# Nanobody design review: N-acetylmuramoyl-L-alanine amidase

The target is an N-acetylmuramoyl-L-alanine amidase from Alphaproteobacteria, possibly a single domain of it.

Target sequence: MIERETTDTIVIHCADTPDDRDVDMATIKKWHVEERGWSDIGYHFVIRRNGLVEAGRDIKLSGAHARQVNGTSVGVCMVGKENFDPRQFESLRDTVQMLLKLYPDSKVIGHCDVEPKKPNCPGFDVSKWFNEAIPSIDRP

Starting nanobody, numbered sequentially along the chain: EVQLVESGGGQVETGGSLRLSCQASGSTSGIIQTAWFRQRPGKEREFVATISRRGSYTTYGSSVKGRFTISRDNAKSTVYLQMNSLKPEDTAVYYCYALVGFRESWGQGTQVTVSS

The two are predicted to dock like this:
């Protein structure tokens, strides 16, 4: 696994799991390592259905979540498919705000914005969400 | 680098109450989320409660919902767990957890013992 030299993008994903299923970071890691043969979970953070934020892949390392930008981005995964809990959105807001303190001027985008083959990931309009949840006055 | 120190554990009778405190020190401005976990005898560590960074949402494990309340005092960098209507099955070591920057931090744990 390779360390990133720069970070200019935060990519939001969904796990594409049923919205009523409790899935945690350990489960996603098992899928990525055991079923896909990866060395580690592809995402840097996992936001569970109850809003708990779990750390995944070491934040300094290149991810395995968006081919085009793995080397320059942090990947954040919202557990679910399309009907996310308000607690998950609050946790996403807090996680993204802290990431922007560490990586100022980073773009905040959805997986679908960089990988056309994933048109439904993360299942909500990330740009609209970001501008409403973290208006420019609240950005670093 | 955040240190978490739990306090408030002890022995209490069934139906009693305790209030746990978790005081954070160090680089506390980087705390994204704070939670309580517990480890009951012979069991794996399990989720108890979490509170969002801004305090606007709380979440509880099903076995404690309605009996436990998580809260925070940002001026003291402290998170509390008010435990009411305690039962013998609440006997456990209770751990404070924080996601700080991008690393998980755990306290040393505090023992809660509920006698019949």
């Amino acid at each position: 696994m390779i360390e990133r030299e720069t970070t200019d993008t935060i990519v939001i994903h969904c796990a594409d799991t049923p919205d009523d299923r409790d899935v945690d970071m350990a489960t996603i890691k098992k899928w990525h390592v055991e079923e896909r043969g990866w060395s580690d979970i592809g995402y840097h953070f996992v936001i569970r259905r109850n809003g708990l934020v779990e750390a995944g892949r070491d934040i300094k390392l290149s991810g395995a979540h968006a081919r085009q930008v793995n080397g320059t981005s942090v990947g954040v995964c919202m557990v679910g498919k399309e009907n996310f809990d308000p607690r998950q959105f609050e946790s996403l807001r807090d996680t993204v705000q802290m990431l922007l303190k560490l990586y100022p001027d980073s773009k905040v985008i959805g997986h679908c914005d960089v990988e056309p083959k994933k048109p439904n990931c993360p299942g909500f309009d990330v740009s609209k969400w970001f501008n409403e949840a973290i208006p420019s006055i609240d950005r670093p | 680098e955040v240190q978490l120190v739990e306090s408030g554990g002890g022995q209490v009778e069934t139906g009693g109450s305790l209030r746990l405190s978790c005081q954070a020190s160090g680089s506390t401005s980087g705390i994204i989320q704070t939670a309580w976990f517990r480890q009951r005898p012979g069991k794996e560590r399990e989720f108890v409660a979490t509170i969002s960074r801004r305090g606007s949402y709380t979440t509880y494990g099903s076995s404690v919902k309605g009996r436990f309340t998580i809260s925070r005092d940002n001026a003291k960098s402290t998170v509390y767990l008010q435990m009411n209507s305690l039962k013998p099955e609440d006997t456990a070591v209770y751990y404070c957890y924080a996601l700080v920057g991008f690393r998980e931090s755990w306290g040393q744990g505090t023992q809660v013992t509920v006698s019949s």

All structures and outcomes here come from computation, and none from measurement.

## 1. Ser52Thr

Were the binder to take on Ser52Thr, the predicted result would be essentially no change in binding. Ser52, in CDR2, rests against the target's helical Glu90 and hydrogen-bonds to it. Threonine keeps the contact but loses the bond, which therefore seems dispensable. The starting design remains the current lead.

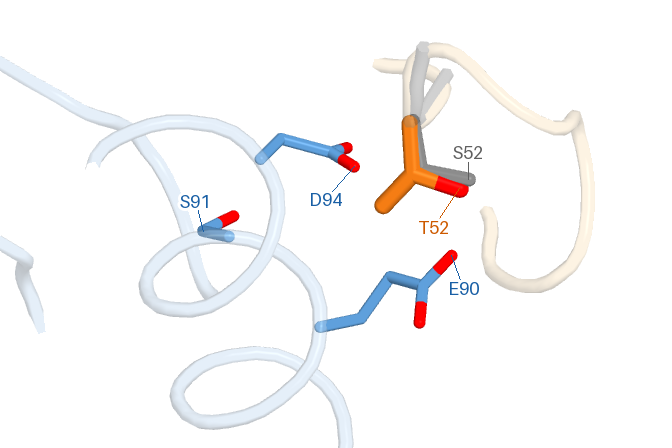
Ser52Thr near target Glu90, Ser91 and Asp94, with the old side chain gray, the new one orange and target residues blue. Dashes in these pictures mark polar contacts in a single prediction; some don't hold up in repeat predictions, and the text doesn't count them.

## 2. Phe102Asp

The likely effect of Phe102Asp is that binding gets neither stronger nor weaker. In CDR3, Phe102 lies against the target's Ile59 and Leu102. Aspartate touches target Phe45 and Ile59 and hydrogen-bonds to the Ile59 backbone, but sits near the like-charged Asp58. Binder Tyr97 also loses its bond to the backbone of target Val53. The gains and losses may cancel, and the change is not kept.

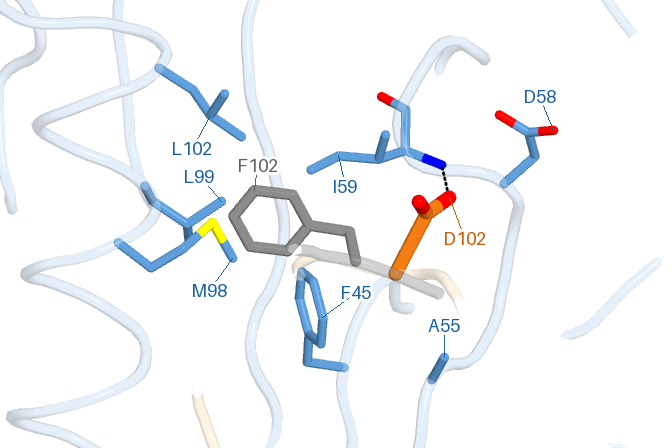
Phe102Asp with target Phe45, Asp58, Ile59 and Leu102.

## 3. Arg54Pro + Thr59Met

With Arg54Pro + Thr59Met in place, the binder is predicted to fall far short of the current lead. In CDR2, Arg54 forms a salt bridge with target Asp94, despite the nearby positive charge of Arg93. Thr59 hydrogen-bonds to target Arg87 and the Asn50 backbone. Neither replacement can reproduce these polar interactions, and proline also constrains the loop. The variant has no reliable modelled placement, and the blame cannot be divided between the changes. Both are dropped.

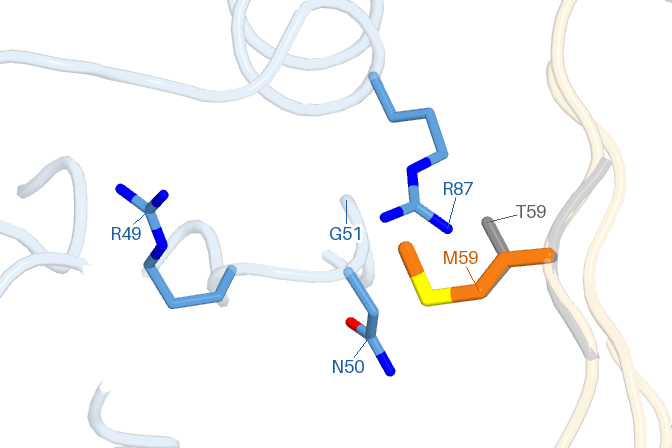
Thr59Met laid onto the earlier design's pose, near target Asn50, Gly51 and Arg87.

## 4. Tyr57Glu

The Tyr57Glu change is predicted to hurt binding badly. The CDR2 tyrosine lies across target Pro86, Arg87 and Glu90, whereas the variant cannot be positioned with confidence. Glutamate gives up the broad ring and brings negative charge toward Glu90, either of which could be costly. Tyr57 stays.

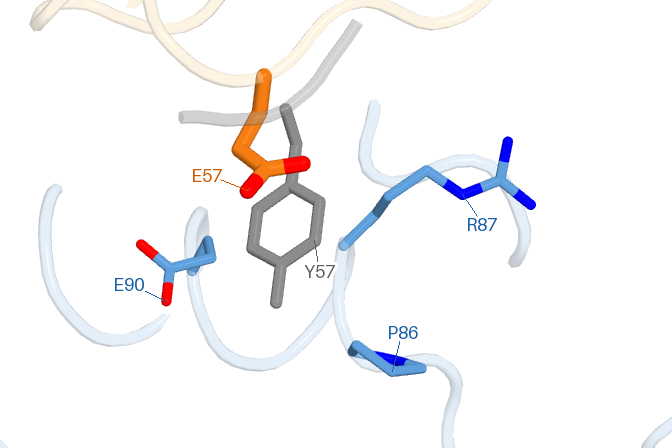
Tyr57Glu beside target Pro86, Arg87 and Glu90.

## 5. Gly55Thr

Next to the current lead, the Gly55Thr variant is expected to bind the target far worse. Gly55 makes no consistent contact with the target and the variant's placement is uncertain, so contacts do not explain the loss. CDR2 may need a backbone shape that glycine allows and a branched residue resists. Gly55 is retained.

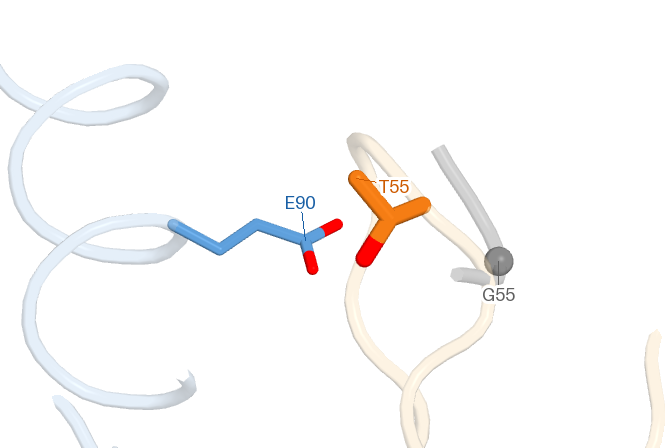
Gly55Thr overlaid on the earlier design's pose, near target Glu90.

## 6. Glu104Asp

Were the binder to take on Glu104Asp, predicted binding would stay about the same. Glu104, in CDR3, leans on Ala55 in a target strand, which the shorter aspartate only grazes. Binder Arg103 also comes near the like-charged target Lys60. Neither shift seems to matter much, and the current lead stands.

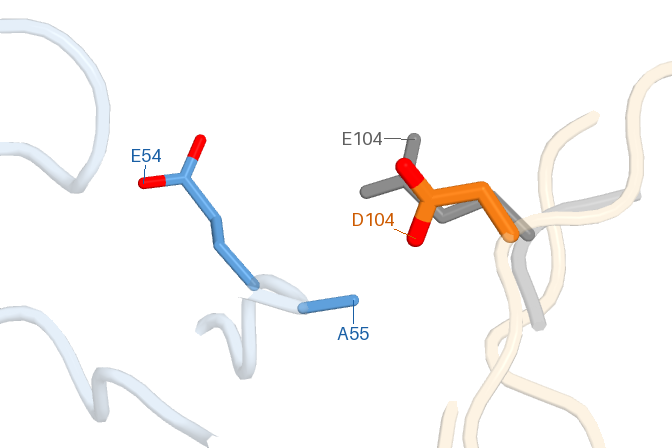
Glu104Asp beside target Glu54 and Ala55.

## 7. Ser56Ala

The likely effect of Ser56Ala is that binding holds roughly steady. Removing this CDR2 hydroxyl ends a hydrogen bond to target Glu90, and alanine makes no lasting contact. As in step 1, a serine bond to Glu90 appears expendable, perhaps because water can take its place. The change is not carried forward.

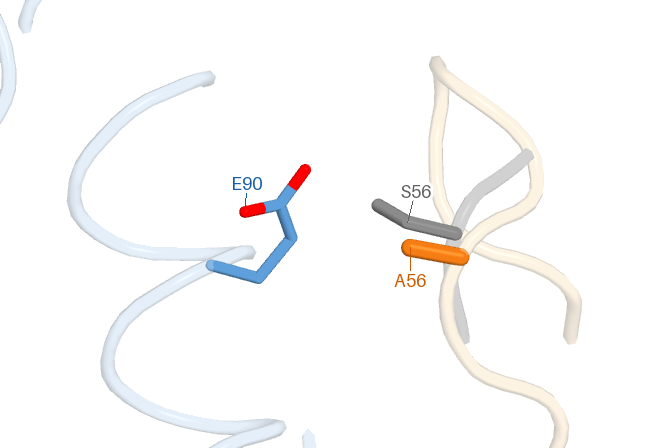
Ser56Ala near target Glu90.

## 8. Tyr57His

With Tyr57His in place, the binder appears in the prediction to underperform the current lead. Tyrosine's contacts with target Pro86, Arg87 and Glu90 give way to an uncertain binding arrangement. Histidine is aromatic but smaller and more polar, so a ring alone seems insufficient here. Tyr57 stays.

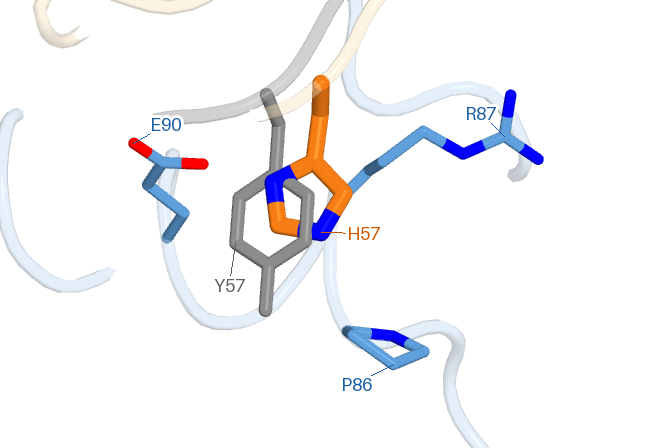
Tyr57His with target Pro86, Arg87 and Glu90.

## 9. Ser29Thr

The Ser29Thr change is predicted to be about neutral for binding. Serine and threonine alike only brush target Met98 from this CDR1 position, so the extra methyl group probably has little to engage. The current lead is unchanged.

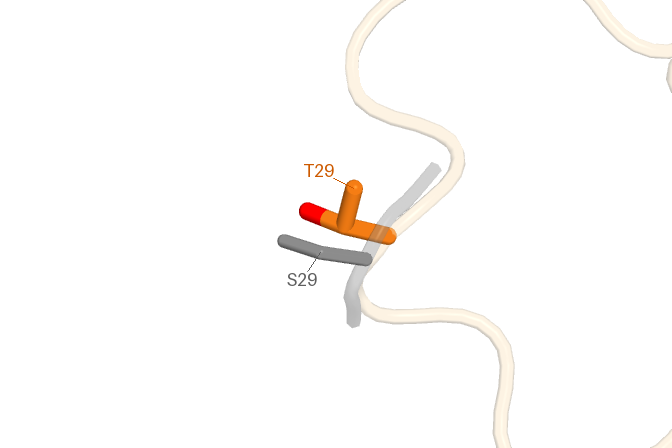
Ser29Thr, with no target residue close enough to be drawn.

## 10. Gln33Met

Next to the current lead, the Gln33Met variant is computed to bind the target much worse. Gln33, in CDR1, sits against target Leu52 and Val53 and hydrogen-bonds to the backbone of Gly51 and Val53, as well as to Ser91. It thus links a target strand to the neighboring helix. Methionine is similar in size but lacks the amide, and the variant finds no dependable pose. The amide's bonds probably anchor the binder, and Gln33 is kept.

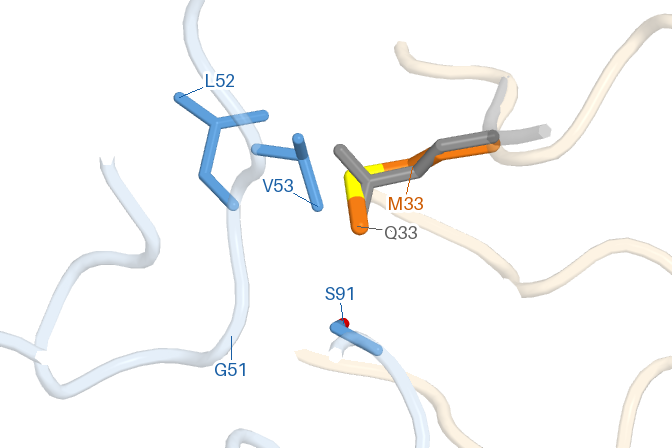
Gln33Met placed on the earlier design's pose, among target Gly51, Leu52, Val53 and Ser91.

## 11. Tyr57Trp

Were the binder to take on Tyr57Trp, the predicted result would be an improvement in binding. Where tyrosine touches target Pro86, Arg87 and Glu90, tryptophan lies against Gly51 and Arg87 and hydrogen-bonds to Glu90. The indole offers both a wider face and an NH donor, a combination that plausibly suits this site and fits the poorer results with glutamate and histidine. This variant becomes the current lead.

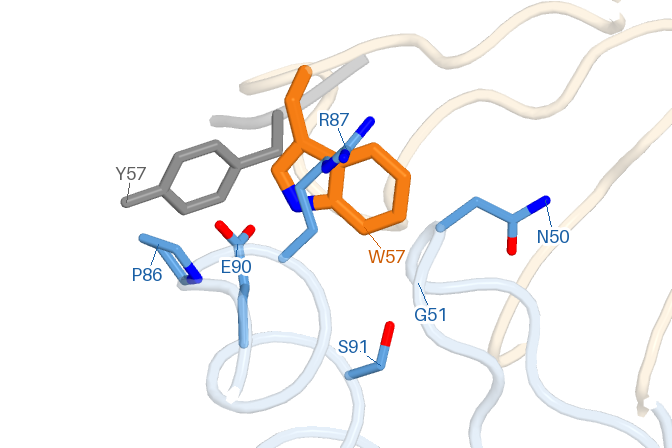
Tyr57Trp near target Gly51, Pro86, Arg87 and Glu90.

## 12. Ser29Glu + Trp57Tyr

The likely effect of Ser29Glu + Trp57Tyr is that binding gets weaker. Glu29, like serine, only skims target Met98. Tyr57 touches target Arg87 and Glu90 but lacks tryptophan's Gly51 contact and its bond to Glu90. Elsewhere, binder Phe37 leaves target Leu52, and binder Arg54 loses its salt bridge to Asp94. Step 11 suggests that giving up tryptophan contributes, though the effect of Glu29 is not isolated. Neither change is kept.

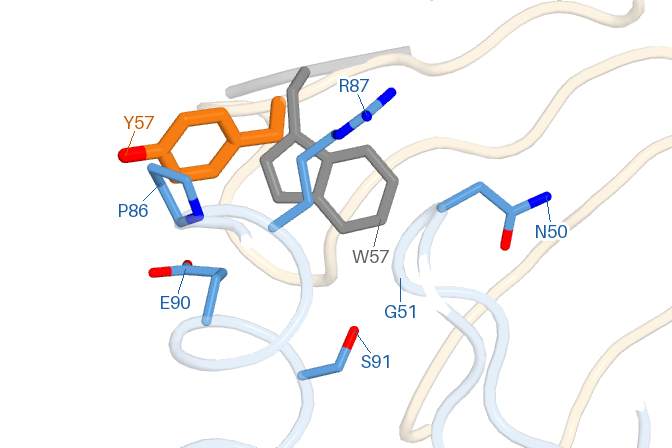
Trp57Tyr near target Gly51, Pro86, Arg87 and Glu90.

## 13. Ile32Leu

With Ile32Leu in place, the binder is predicted to outbind the current lead. In the Trp57 design, this CDR1 isoleucine touches only target Met98, while leucine also reaches Asp94 and Thr95 on the same helix. Its different branching may fit better in this setting, although isoleucine makes those same contacts in the starting design. The Leu32 variant becomes the current lead.

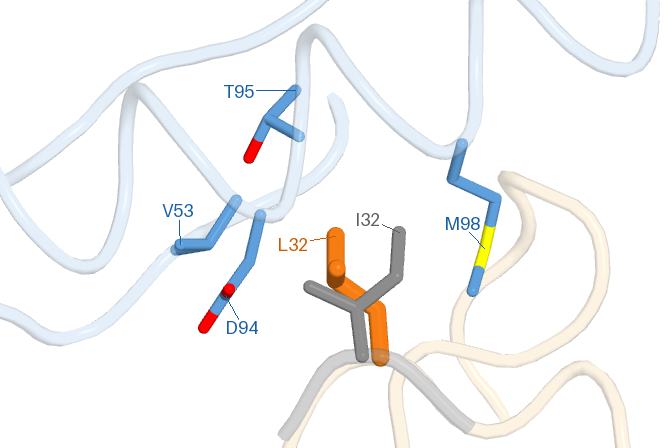
Ile32Leu with target Val53, Asp94, Thr95 and Met98.

## 14. Leu32Ile + Gly101Val

The Leu32Ile + Gly101Val change is predicted to help binding. The restored Ile32 keeps leucine's contacts with target Asp94, Thr95 and Met98. In CDR3, Gly101 has no stable contact, whereas valine settles against Met98. Binder Phe102 meanwhile leaves target Phe45, Met98 and Leu99 and meets Lys60. Nonpolar contact from valine is a plausible benefit, but valine is not tested alone, so the gain belongs to the pair. Both changes enter the current lead.

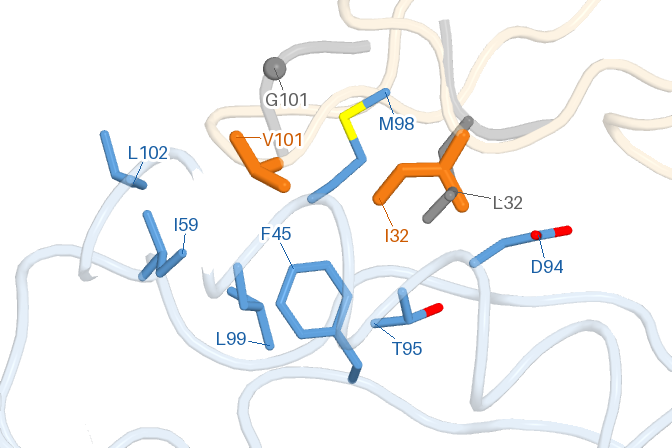
Leu32Ile + Gly101Val near target Asp94, Thr95, Met98 and Leu99.

## 15. Trp57Glu

Next to the current lead, the Trp57Glu variant is expected to bind the target far worse. Glutamate touches target Arg87 and Glu90 but loses the Gly51 contact and the bond to Glu90. Binder Thr59 also loses its bond to Arg87, Thr50 leaves target Leu52, and Ile32 trades Asp94 for Phase-adjacent hydrophobic contact with target Phe45. Binder Ser52 gains contact with Glu90, and Arg53 a backbone hydrogen bond with Asp94, apparently without compensating. As in step 4, an acid seems a poor substitute for a large ring beside Glu90. Trp57 stays.

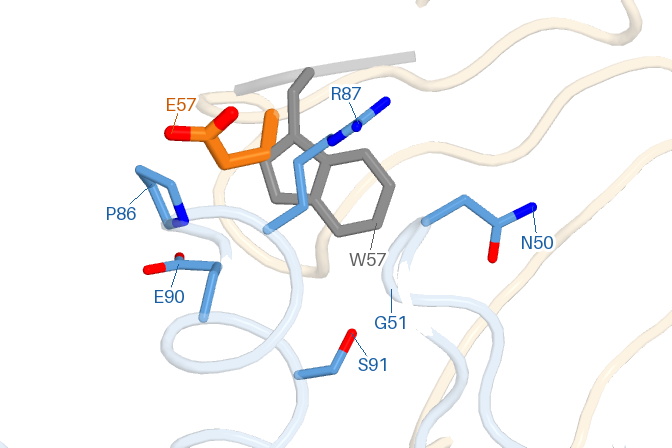
Trp57Glu beside target Gly51, Arg87 and Glu90.

## 16. Leu99Ala + Glu104Pro

Were the binder to take on Leu99Ala + Glu104Pro, the predicted result would be stronger binding. In CDR3, Leu99 touches target Phe45, Val53 and Ala55, while alanine keeps only Val53. Proline preserves Glu104's contact with Ala55 but not its bond to that residue's backbone. Elsewhere, binder Ile32 gains target Phe45 and Val53, Gln33 regains its bond to Ser91, and Phe102 leaves Lys60. Alanine may make room for Ile32, and proline may stiffen the loop, but neither is tested separately. Both changes are kept.

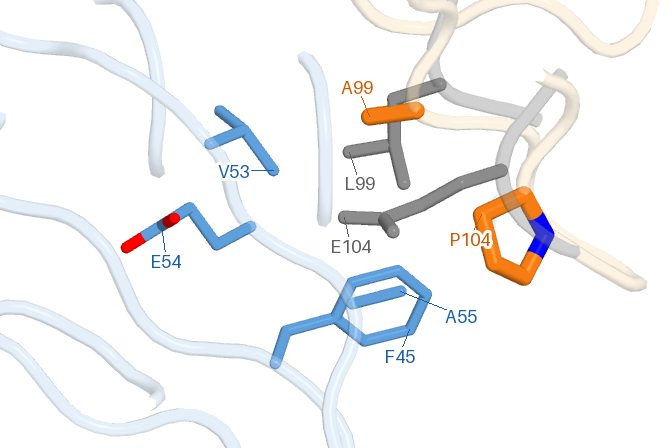
Leu99Ala + Glu104Pro with target Phe45, Val53, Glu54 and Ala55.

## What the target asks of a binder

The best design overall comes from step 16 and carries Tyr57Trp + Leu99Ala + Gly101Val + Glu104Pro. It is predicted to bind far better than the start, with a confidently modelled interface.

Final sequence: EVQLVESGGGQVETGGSLRLSCQASGSTSGIIQTAWFRQRPGKEREFVATISRRGSWTTYGSSVKGRFTISRDNAKSTVYLQMNSLKPEDTAVYYCYAAVVFRPSWGQGTQVTVSS

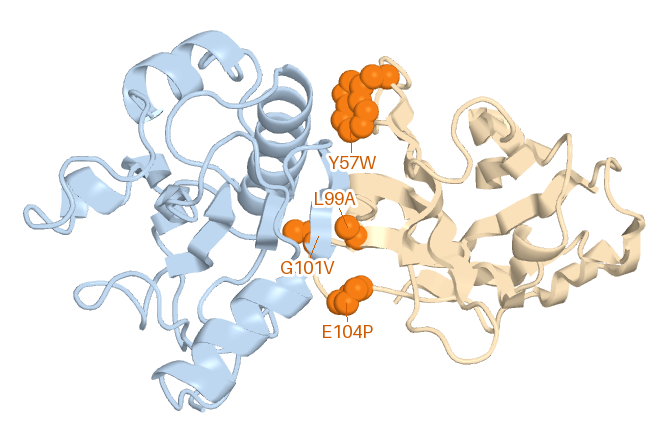
The whole final complex, with the target pale blue, the binder pale orange and side chains that differ from the start as orange spheres.

The predictions favor a binder that spans the target's Gly51 to Ala55 strand and its Arg87 to Leu102 helix. Along the strand, they favor backbone hydrogen bonds from the amide of binder Gln33, supported by Tyr97, with binder Phe37, Phe47 and Thr50 covering target Leu52. Against target Arg87 and Glu90, they favor a large aromatic donor at binder position 57, with tryptophan the best tried.

Around target Met98, the preference is for branched nonpolar side chains: isoleucine or leucine at binder position 32, and valine at 101, which is tested only alongside Ile32. The small Ala99 and rigid Pro104 are favored as a pair. Binder Arg54 and Thr59 provide polar links to target Asp94, Asn50 and Arg87, and Gly55 may preserve the shape of their loop.

The predictions argue against glutamate or histidine at binder position 57, methionine at 33, threonine at 55, and Arg54Pro + Thr59Met together. Binder positions 29, 52, 56 and 102 tolerate the single changes tried, which suggests that a visible contact, even a hydrogen bond, need not be one the interface depends on.